# Mutating a nanobody against a plant U-box domain

The target was the U-box domain of putative U-box domain-containing protein 53 from Arabidopsis thaliana.

Target sequence: QPPSHFFCPLLKDVMKEPCIAADGYTYDRRAIEEWMENHRTSPVTNSPLQNVNLLPNHTLYAAIVEWRNRNQ

Starting nanobody, numbered sequentially along the chain: EVQLVESGGGLVQPGGSLTLSCAASGFTFDVFRMAWYRQAPGKKRELVAGITGSGRTDYMDSVKGRFTISRDNAKNSVYLQMNSLRAEDTAVYYCARVLPNPASGGDYIHWGQGTLVTVSS

Computed backbone of the complex, before any changes:
Amino acid sequence: QPPSHFFCPLLKDVMKEPCIAADGYTYDRRAIEEWMENHRTSPVTNSPLQNVNLLPNHTLYAAIVEWRNRNQ
Amino acid sequence: EVQLVESGGGLVQPGGSLTLSCAASGFTFDVFRMAWYRQAPGKKRELVAGITGSGRTDYMDSVKGRFTISRDNAKNSVYLQMNSLRAEDTAVYYCARVLPNPASGGDYIHWGQGTLVTVSS
Repeated sequence: QPPSHFFCPLLKDVMKEPCIAADGYTYDRRAIEEWMENHRTSPVTNSPLQNVNLLPNHTLYAAIVEWRNRNQ
Repeated sequence: EVQLVESGGGLVQPGGSLTLSCAASGFTFDVFRMAWYRQAPGKKRELVAGITGSGRTDYMDSVKGRFTISRDNAKNSVYLQMNSLRAEDTAVYYCARVLPNPASGGDYIHWGQGTLVTVSS
């Protein structure tokens, strides 16, 4: 069973490419990119996003890969 | 430009079976949760079954054990196998792409056109 922090808020699924949005929350890149095509608010807080930049969450990615490797 | 096209609806006797199909285009299919909803005359649309990109499924209680949702990410398709059909399953069935909105507790849903399933003697 995956840790809850591995789940994308927009997908109900473990992230394949976690990235941090302007609201400080982490999403799967493809999910948050599609969200931002039609919305400029945080999916978590509903506050305006200050920008559309995304930063890879390398630490979470490594944790997800480690978890997958142990739970094959 | 999200397009969802359902097929497979029709008239069937109680106890019978049907398979619904949904062809999807215009988005990164394998990432997003897909679902089947239904709407009977005079009633609100209700979730029937959902499936995540990785294949995790959920079902409304009244269809558990009778309906099976599946997806084929290579074909950008979602299926609903409906067995042991009952008169109360009569409805227009809609394929949907579902984006949960955690902030509002609601969902953003892109709908297909629907396919009619009639279960009648």

All structures here were computed, so every effect on binding is a prediction rather than a measurement.

## 1. N101→M and A103→L

The first mutant combined N101→M and A103→L in the binder's CDR3 loop, and it ranked about level with its parent, the starting design. N101 had only grazed target W35 and P43, whereas methionine packed against W35. A103 had formed a backbone hydrogen bond with target P43 and rested against V44, T45 and N46; leucine kept only the V44 and T45 contacts. A gain at one position may have offset a loss at the other. Neither mutation was kept.

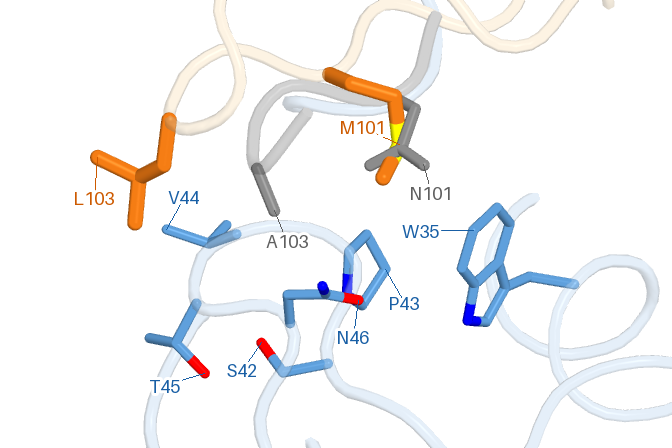
N101→M and A103→L near target W35 and P43 to N46, with old side chains in gray, new ones in orange and target residues in blue. In every panel, a dashed line is a polar contact in that particular model; the discussion ignores those that don't recur across predictions.

## 2. A103→L

On its own, A103→L ranked lower than the parent and was discarded. The backbone hydrogen bond to target P43 disappeared again, and leucine packed only against target V44. The larger side chain probably kept CDR3 from settling against this target loop. The comparison also suggested that M101 had compensated for leucine in mutant 1.

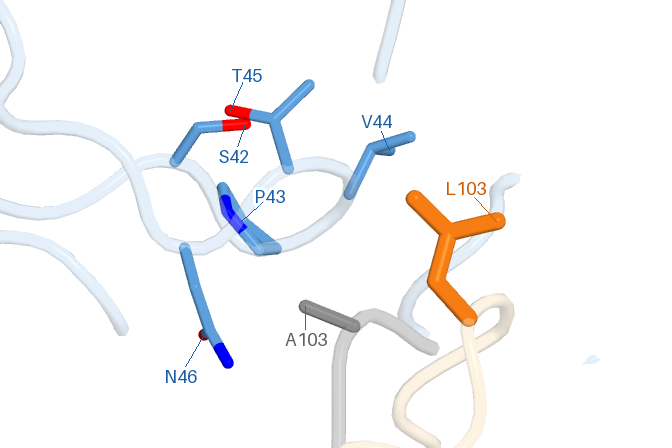
A103→L beside the target loop from S42 to N46.

## 3. V31→E and T52→K

With V31→E in CDR1 and T52→K in CDR2, the design ranked far lower, and the parent stood. V31 had lain against target L11 and R30, and T52 against target D13. The mutant could not be placed reliably on the target, so its contacts were unknown. Putting a charge against hydrophobic L11 was a plausible cost, but the long lysine could also have been responsible.

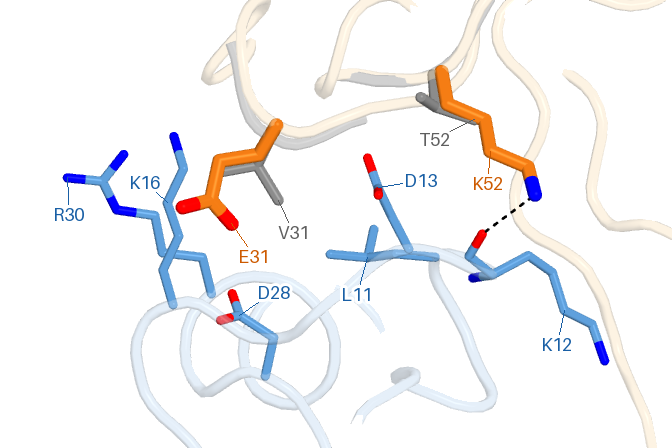
V31→E and T52→K with target L11, D13, R30 and their neighbors.

## 4. T28→W

The CDR1 mutation T28→W left the ranking essentially unchanged. Tryptophan preserved threonine's contact with target R30 and also reached target E33. Extra packing against flexible, charged side chains apparently offered little, and threonine stayed.

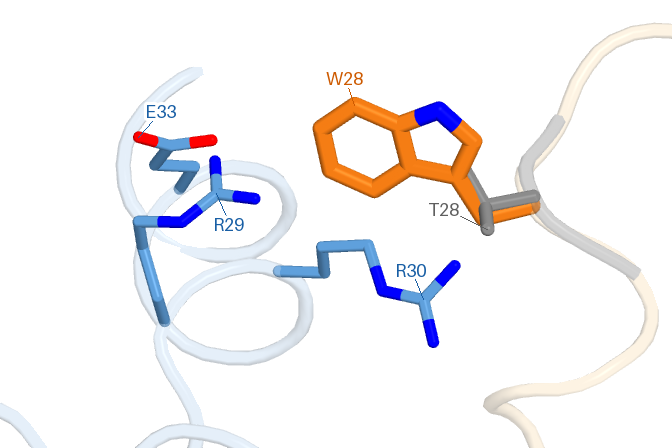
T28→W near target R29, R30 and E33.

## 5. R97→Y

A lower rank followed R97→Y in CDR3, so arginine was retained. It had packed against target E34 and formed a salt bridge with it, while neutral tyrosine offered only a hydrogen bond. Binder A103 also lost its backbone bond to target P43. New contacts elsewhere, including a salt bridge from binder D107 to target K12, did not make up the difference, which suggested that a positive charge opposite E34 mattered.

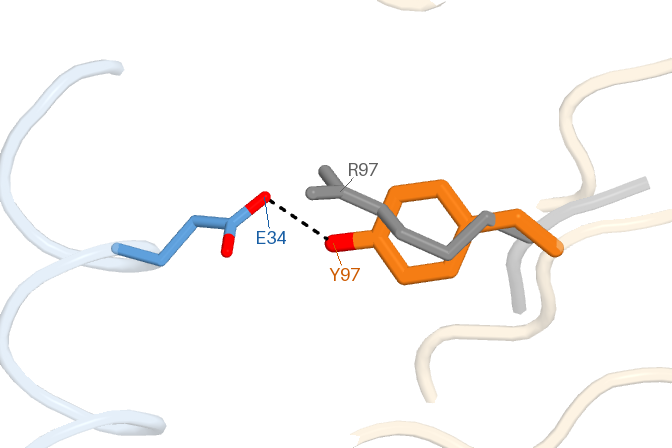
R97→Y opposite target E34.

## 6. D30→I and Y108→D

The mutant carrying D30→I in CDR1 and Y108→D in CDR3 ranked slightly lower and was set aside. Binder D30 had formed a salt bridge with target R30; isoleucine merely brushed target K16. Binder Y108 had packed against target W35 and H39, and aspartate replaced this with a hydrogen bond to H39. Either the lost charge pair or the lost aromatic packing could have explained the small decline.

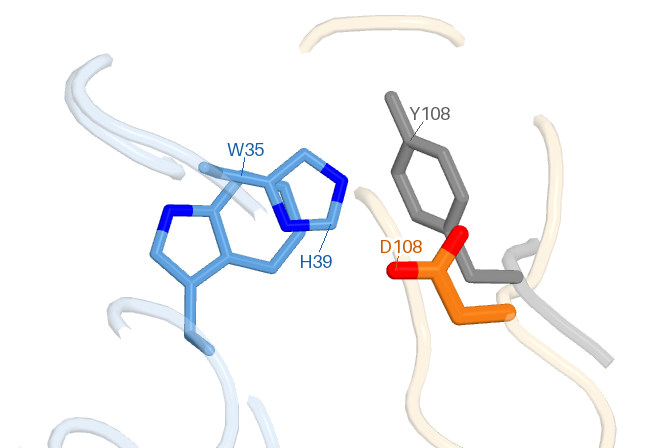
Y108→D beside target W35 and H39.

## 7. P102→M

P102→M in CDR3 ranked higher, and this mutant became the parent. Proline had rested against target P9 and P43. Methionine packed against target V44 instead and made a backbone hydrogen bond with P43, while binder A103 gave up its own bond to that residue. Unlike proline, methionine has a backbone NH to donate, which may have allowed a more favorable fit along the target loop.

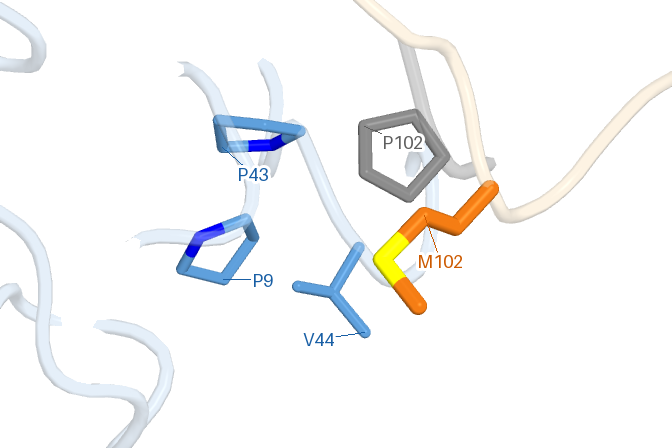
P102→M with target P9, P43 and V44.

## 8. V31→I and M102→P

Pairing V31→I with the reversion M102→P produced a design that ranked higher than the parent and replaced it. Isoleucine kept valine's contacts with target L11 and R30 and added target A31. The restored proline packed against target P43, without methionine's backbone bond or its contact with target V44.

The new parent differed from the starting design only by V31→I, so its advantage over the start belonged to that mutation. The extra carbon probably filled the nonpolar space between target L11 and A31 more completely.

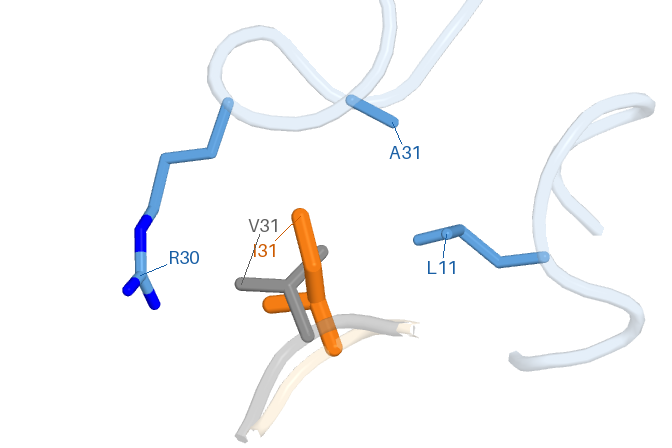
V31→I against target L11, R30 and A31.

## 9. T52→S and A103→G

T52→S and A103→G together made no appreciable difference to the rank and were not adopted. Serine kept threonine's hydrogen bond to target D13 but lost its packing against K12 and D13. Binder A103 had only skimmed target N46 in this parent, and glycine formed a backbone bond with target V44. Small residues seemed acceptable at both sites, with the hydroxyl perhaps the useful part of T52.

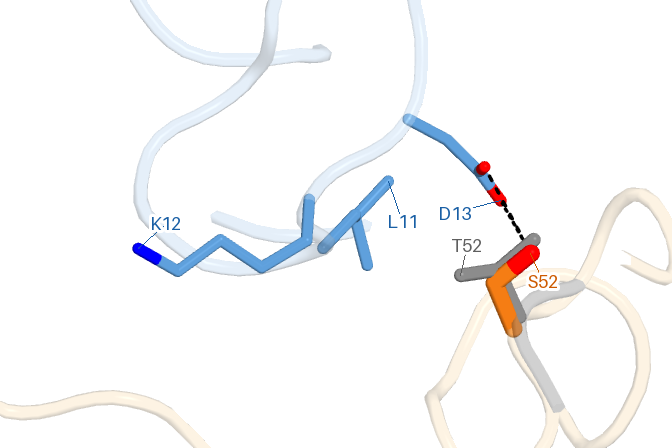
T52→S near target L11, K12 and D13.

## 10. P100→G and P102→L

Replacing both CDR3 prolines, through P100→G and P102→L, gave a rank close to the parent's. Glycine traded packing against target L10 for a backbone hydrogen bond with it, and binder L99 picked up a contact with L10. Leucine at 102 lost proline's contact with target P43 and found no stable partner, while binder T28 lost its hydrogen bonds to target E34. Gains and losses appeared to cancel, and the parent remained.

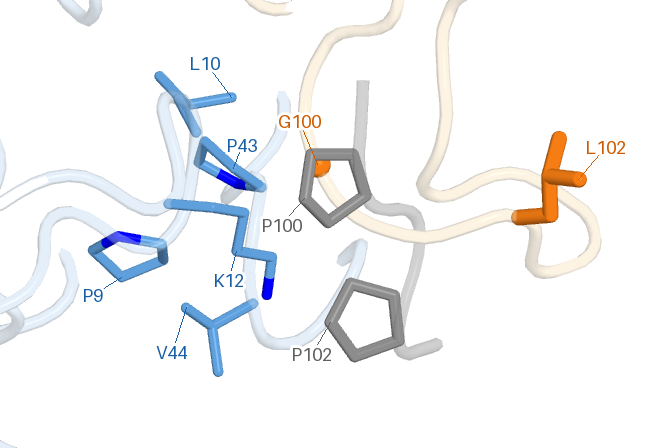
P100→G and P102→L with target P9, L10, K12, P43 and V44.

## 11. I31→Q and R56→K

The combination of I31→Q in CDR1 and R56→K in CDR2 ranked far lower and was rejected. In the parent, I31 had sat against target L11, R30 and A31, while R56 had formed a salt bridge with target D13 and a hydrogen bond to the backbone of target K12. No dependable arrangement of the mutant complex emerged. As in mutant 3, a polar residue at binder position 31 accompanied a large fall, although losing arginine's broad hydrogen-bonding group could also have contributed.

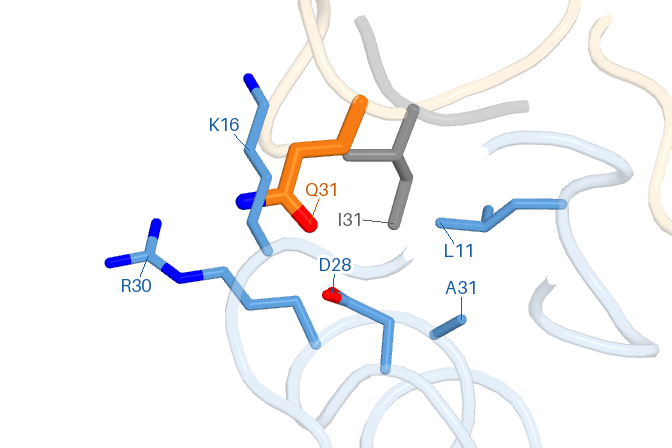
I31→Q among target L11, K16, D28, R30 and A31.

## 12. I31→V and P100→K

I31→V with P100→K ranked on a par with the parent, which was kept. Valine gave up the contact with target A31. Lysine retained proline's packing against target L10, added a backbone bond to it and also lay against target K12. Given the earlier advantage of isoleucine, these CDR3 contacts may have made up for the smaller residue at 31.

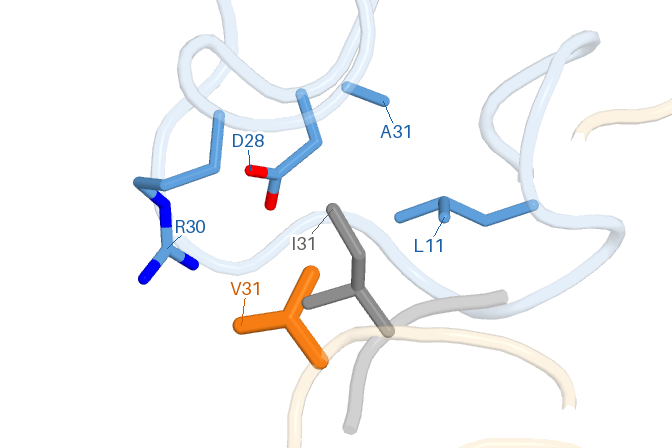
I31→V with target L11, D28, R30 and A31.

## 13. D30→E and P100→I

The rank hardly moved with D30→E and P100→I, and neither was carried forward. Glutamate had the same charge as aspartate, yet it lost the salt bridge and made only glancing contact with target R30. Isoleucine at 100 packed against target L10 and K12 and bonded to the L10 backbone. Glycine and lysine had formed that bond too, so it probably reflected the backbone NH freed by removing proline.

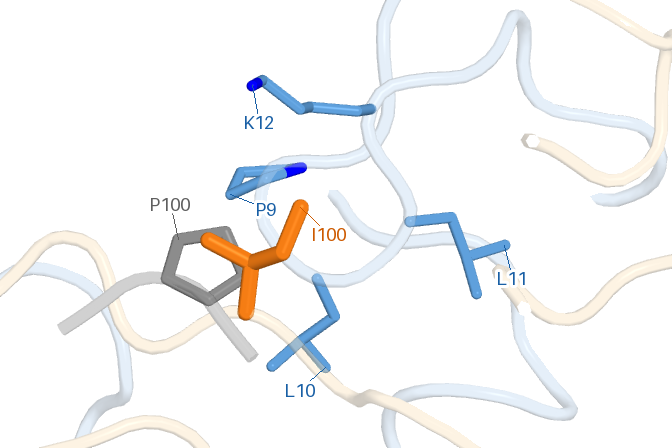
P100→I along target residues P9 to K12.

## 14. D30→Q

The single mutation D30→Q ranked much like the parent and was not retained. Glutamine lost the salt bridge to target R30 and made no lasting contact of its own. Elsewhere, binder N101 and A103 gained hydrogen bonds to target N46 and V44, respectively. The salt bridge therefore seemed dispensable, as exposed charge pairs often are.

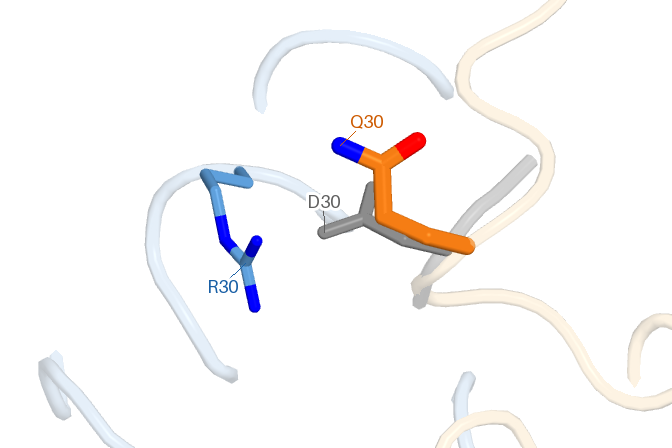
Binder D30→Q opposite target R30.

## 15. F32→W and P100→M

Introducing F32→W in CDR1 and P100→M in CDR3 brought no clear change in rank. Phenylalanine had packed against target L11 and E34. Tryptophan also reached target L10 and A31 and formed a hydrogen bond with E34. Meanwhile, binder residue 100 shifted its contact from target L10 to P43. The contacts did not explain why the broader packing brought no benefit, and the parent stayed.

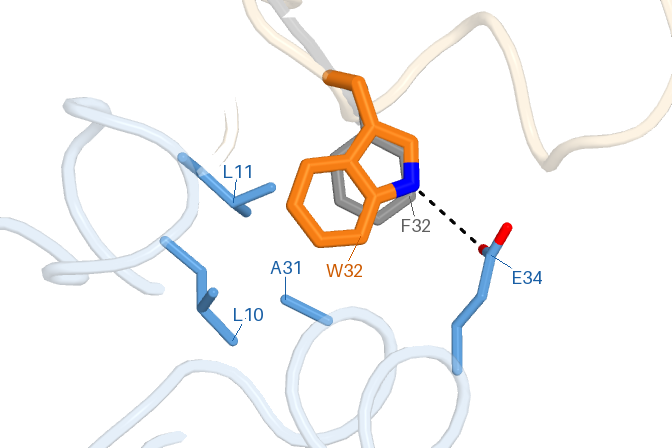
F32→W against target L10, L11, A31 and E34.

## 16. T52→N and Y108→T

T52→N and Y108→T ranked slightly lower as a pair and were dropped. Asparagine lost threonine's hydrogen bond to target D13 and scarcely reached K12 or D13, and binder R56 lost its bonds to those residues. Y108 had made only marginal contact with target H39, and threonine made none consistently. Disruption around D13 seemed the likelier cause, though the mutations were not tested separately.

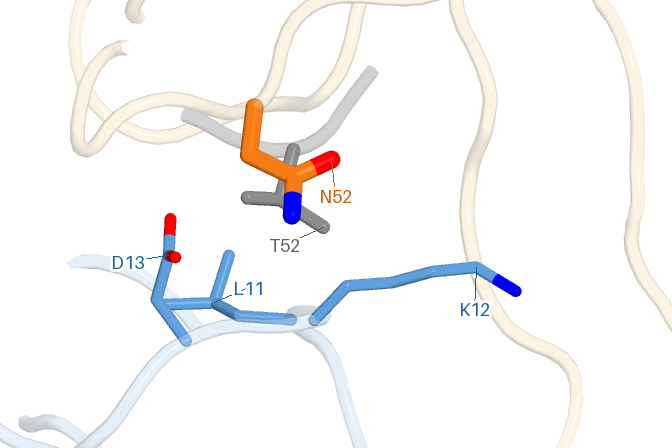
T52→N beside target L11, K12 and D13.

## 17. T28→H

With T28→H, the design ranked neither clearly higher nor lower, so the parent was unchanged. Histidine kept the backbone hydrogen bond to target E34 but exchanged threonine's side-chain bond to E34 for packing and a hydrogen bond with target R30. Together with mutant 4, this suggested that position 28 tolerated quite different side chains.

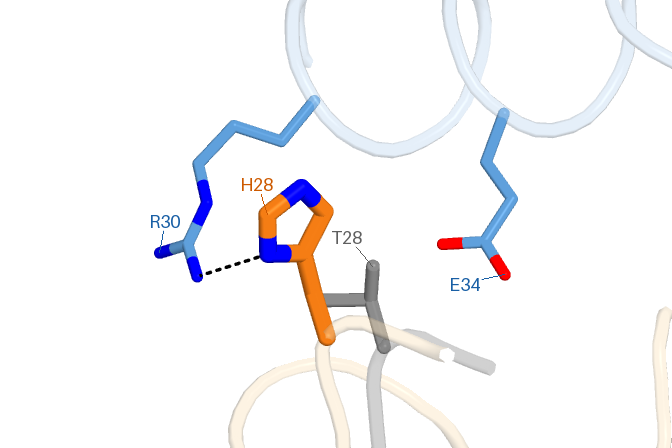
T28→H near target R30 and E34.

## 18. L99→I and P100→G

The adjacent CDR3 mutations L99→I and P100→G ranked higher than the parent, and both were kept. Leucine had packed against target W35, whereas isoleucine touched both W35 and L10. Glycine replaced proline's packing against L10 with a backbone hydrogen bond. Farther along, binder P102 met target P9, and binder A103 regained its backbone bond to target P43 and its contact with V44.

A branched side chain beside a flexible glycine may have seated the whole loop better. Neither mutation could be credited alone, since L99→I was never isolated and P100→G had brought no gain alongside P102→L.

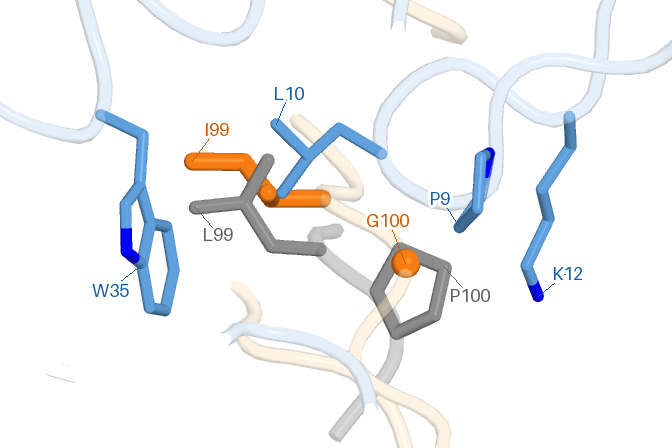
L99→I and P100→G with target P9, L10, K12 and W35.

## The final design and the target's preferences

Mutant 18 was the best design overall. It carried V31→I, L99→I and P100→G and ranked far higher than the start, although its interface was predicted with only moderate confidence.

Final sequence: EVQLVESGGGLVQPGGSLTLSCAASGFTFDIFRMAWYRQAPGKKRELVAGITGSGRTDYMDSVKGRFTISRDNAKNSVYLQMNSLRAEDTAVYYCARVIGNPASGGDYIHWGQGTLVTVSS

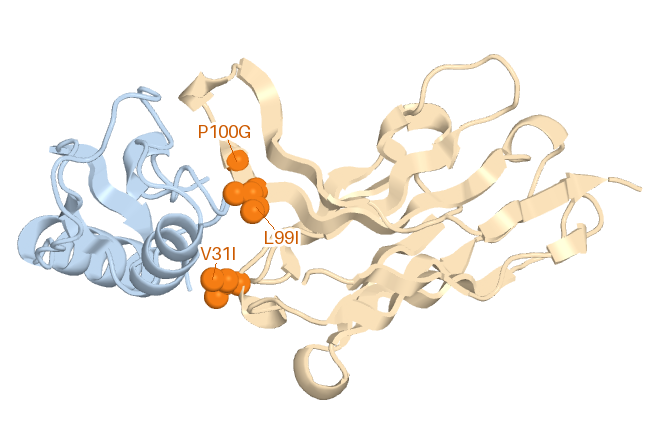
The final complex, with the target in pale blue, the binder in pale orange and side chains that differ from the start as orange spheres.

The predictions favored hydrophobic binder residues over target L10, L11, A31 and W35: isoleucine at 31, an aromatic ring at 32, and isoleucine at 99 paired with glycine at 100. They also favored close backbone contact from CDR3, with G100 bonding to target L10 and a small residue at 103 lying along target P43 to N46. At binder position 102, methionine helped the starting design, but proline served in the best one.

Around this core, the preferred design met target E34 with the positive charge of binder R97, and target D13 with binder R56 and the small hydroxyl side chains at 52 and 54. Binder D107 paired with target K12 but, like S54, was never varied. Binder positions 28 and 30 were more forgiving.

The predictions argued against leucine alone at binder position 103 and tyrosine at 97. Less directly, because the evidence came from double mutants, they discouraged losing the hydroxyl at 52 and placing a polar or charged residue at 31, a change shared by the mutants with the steepest falls in predicted binding.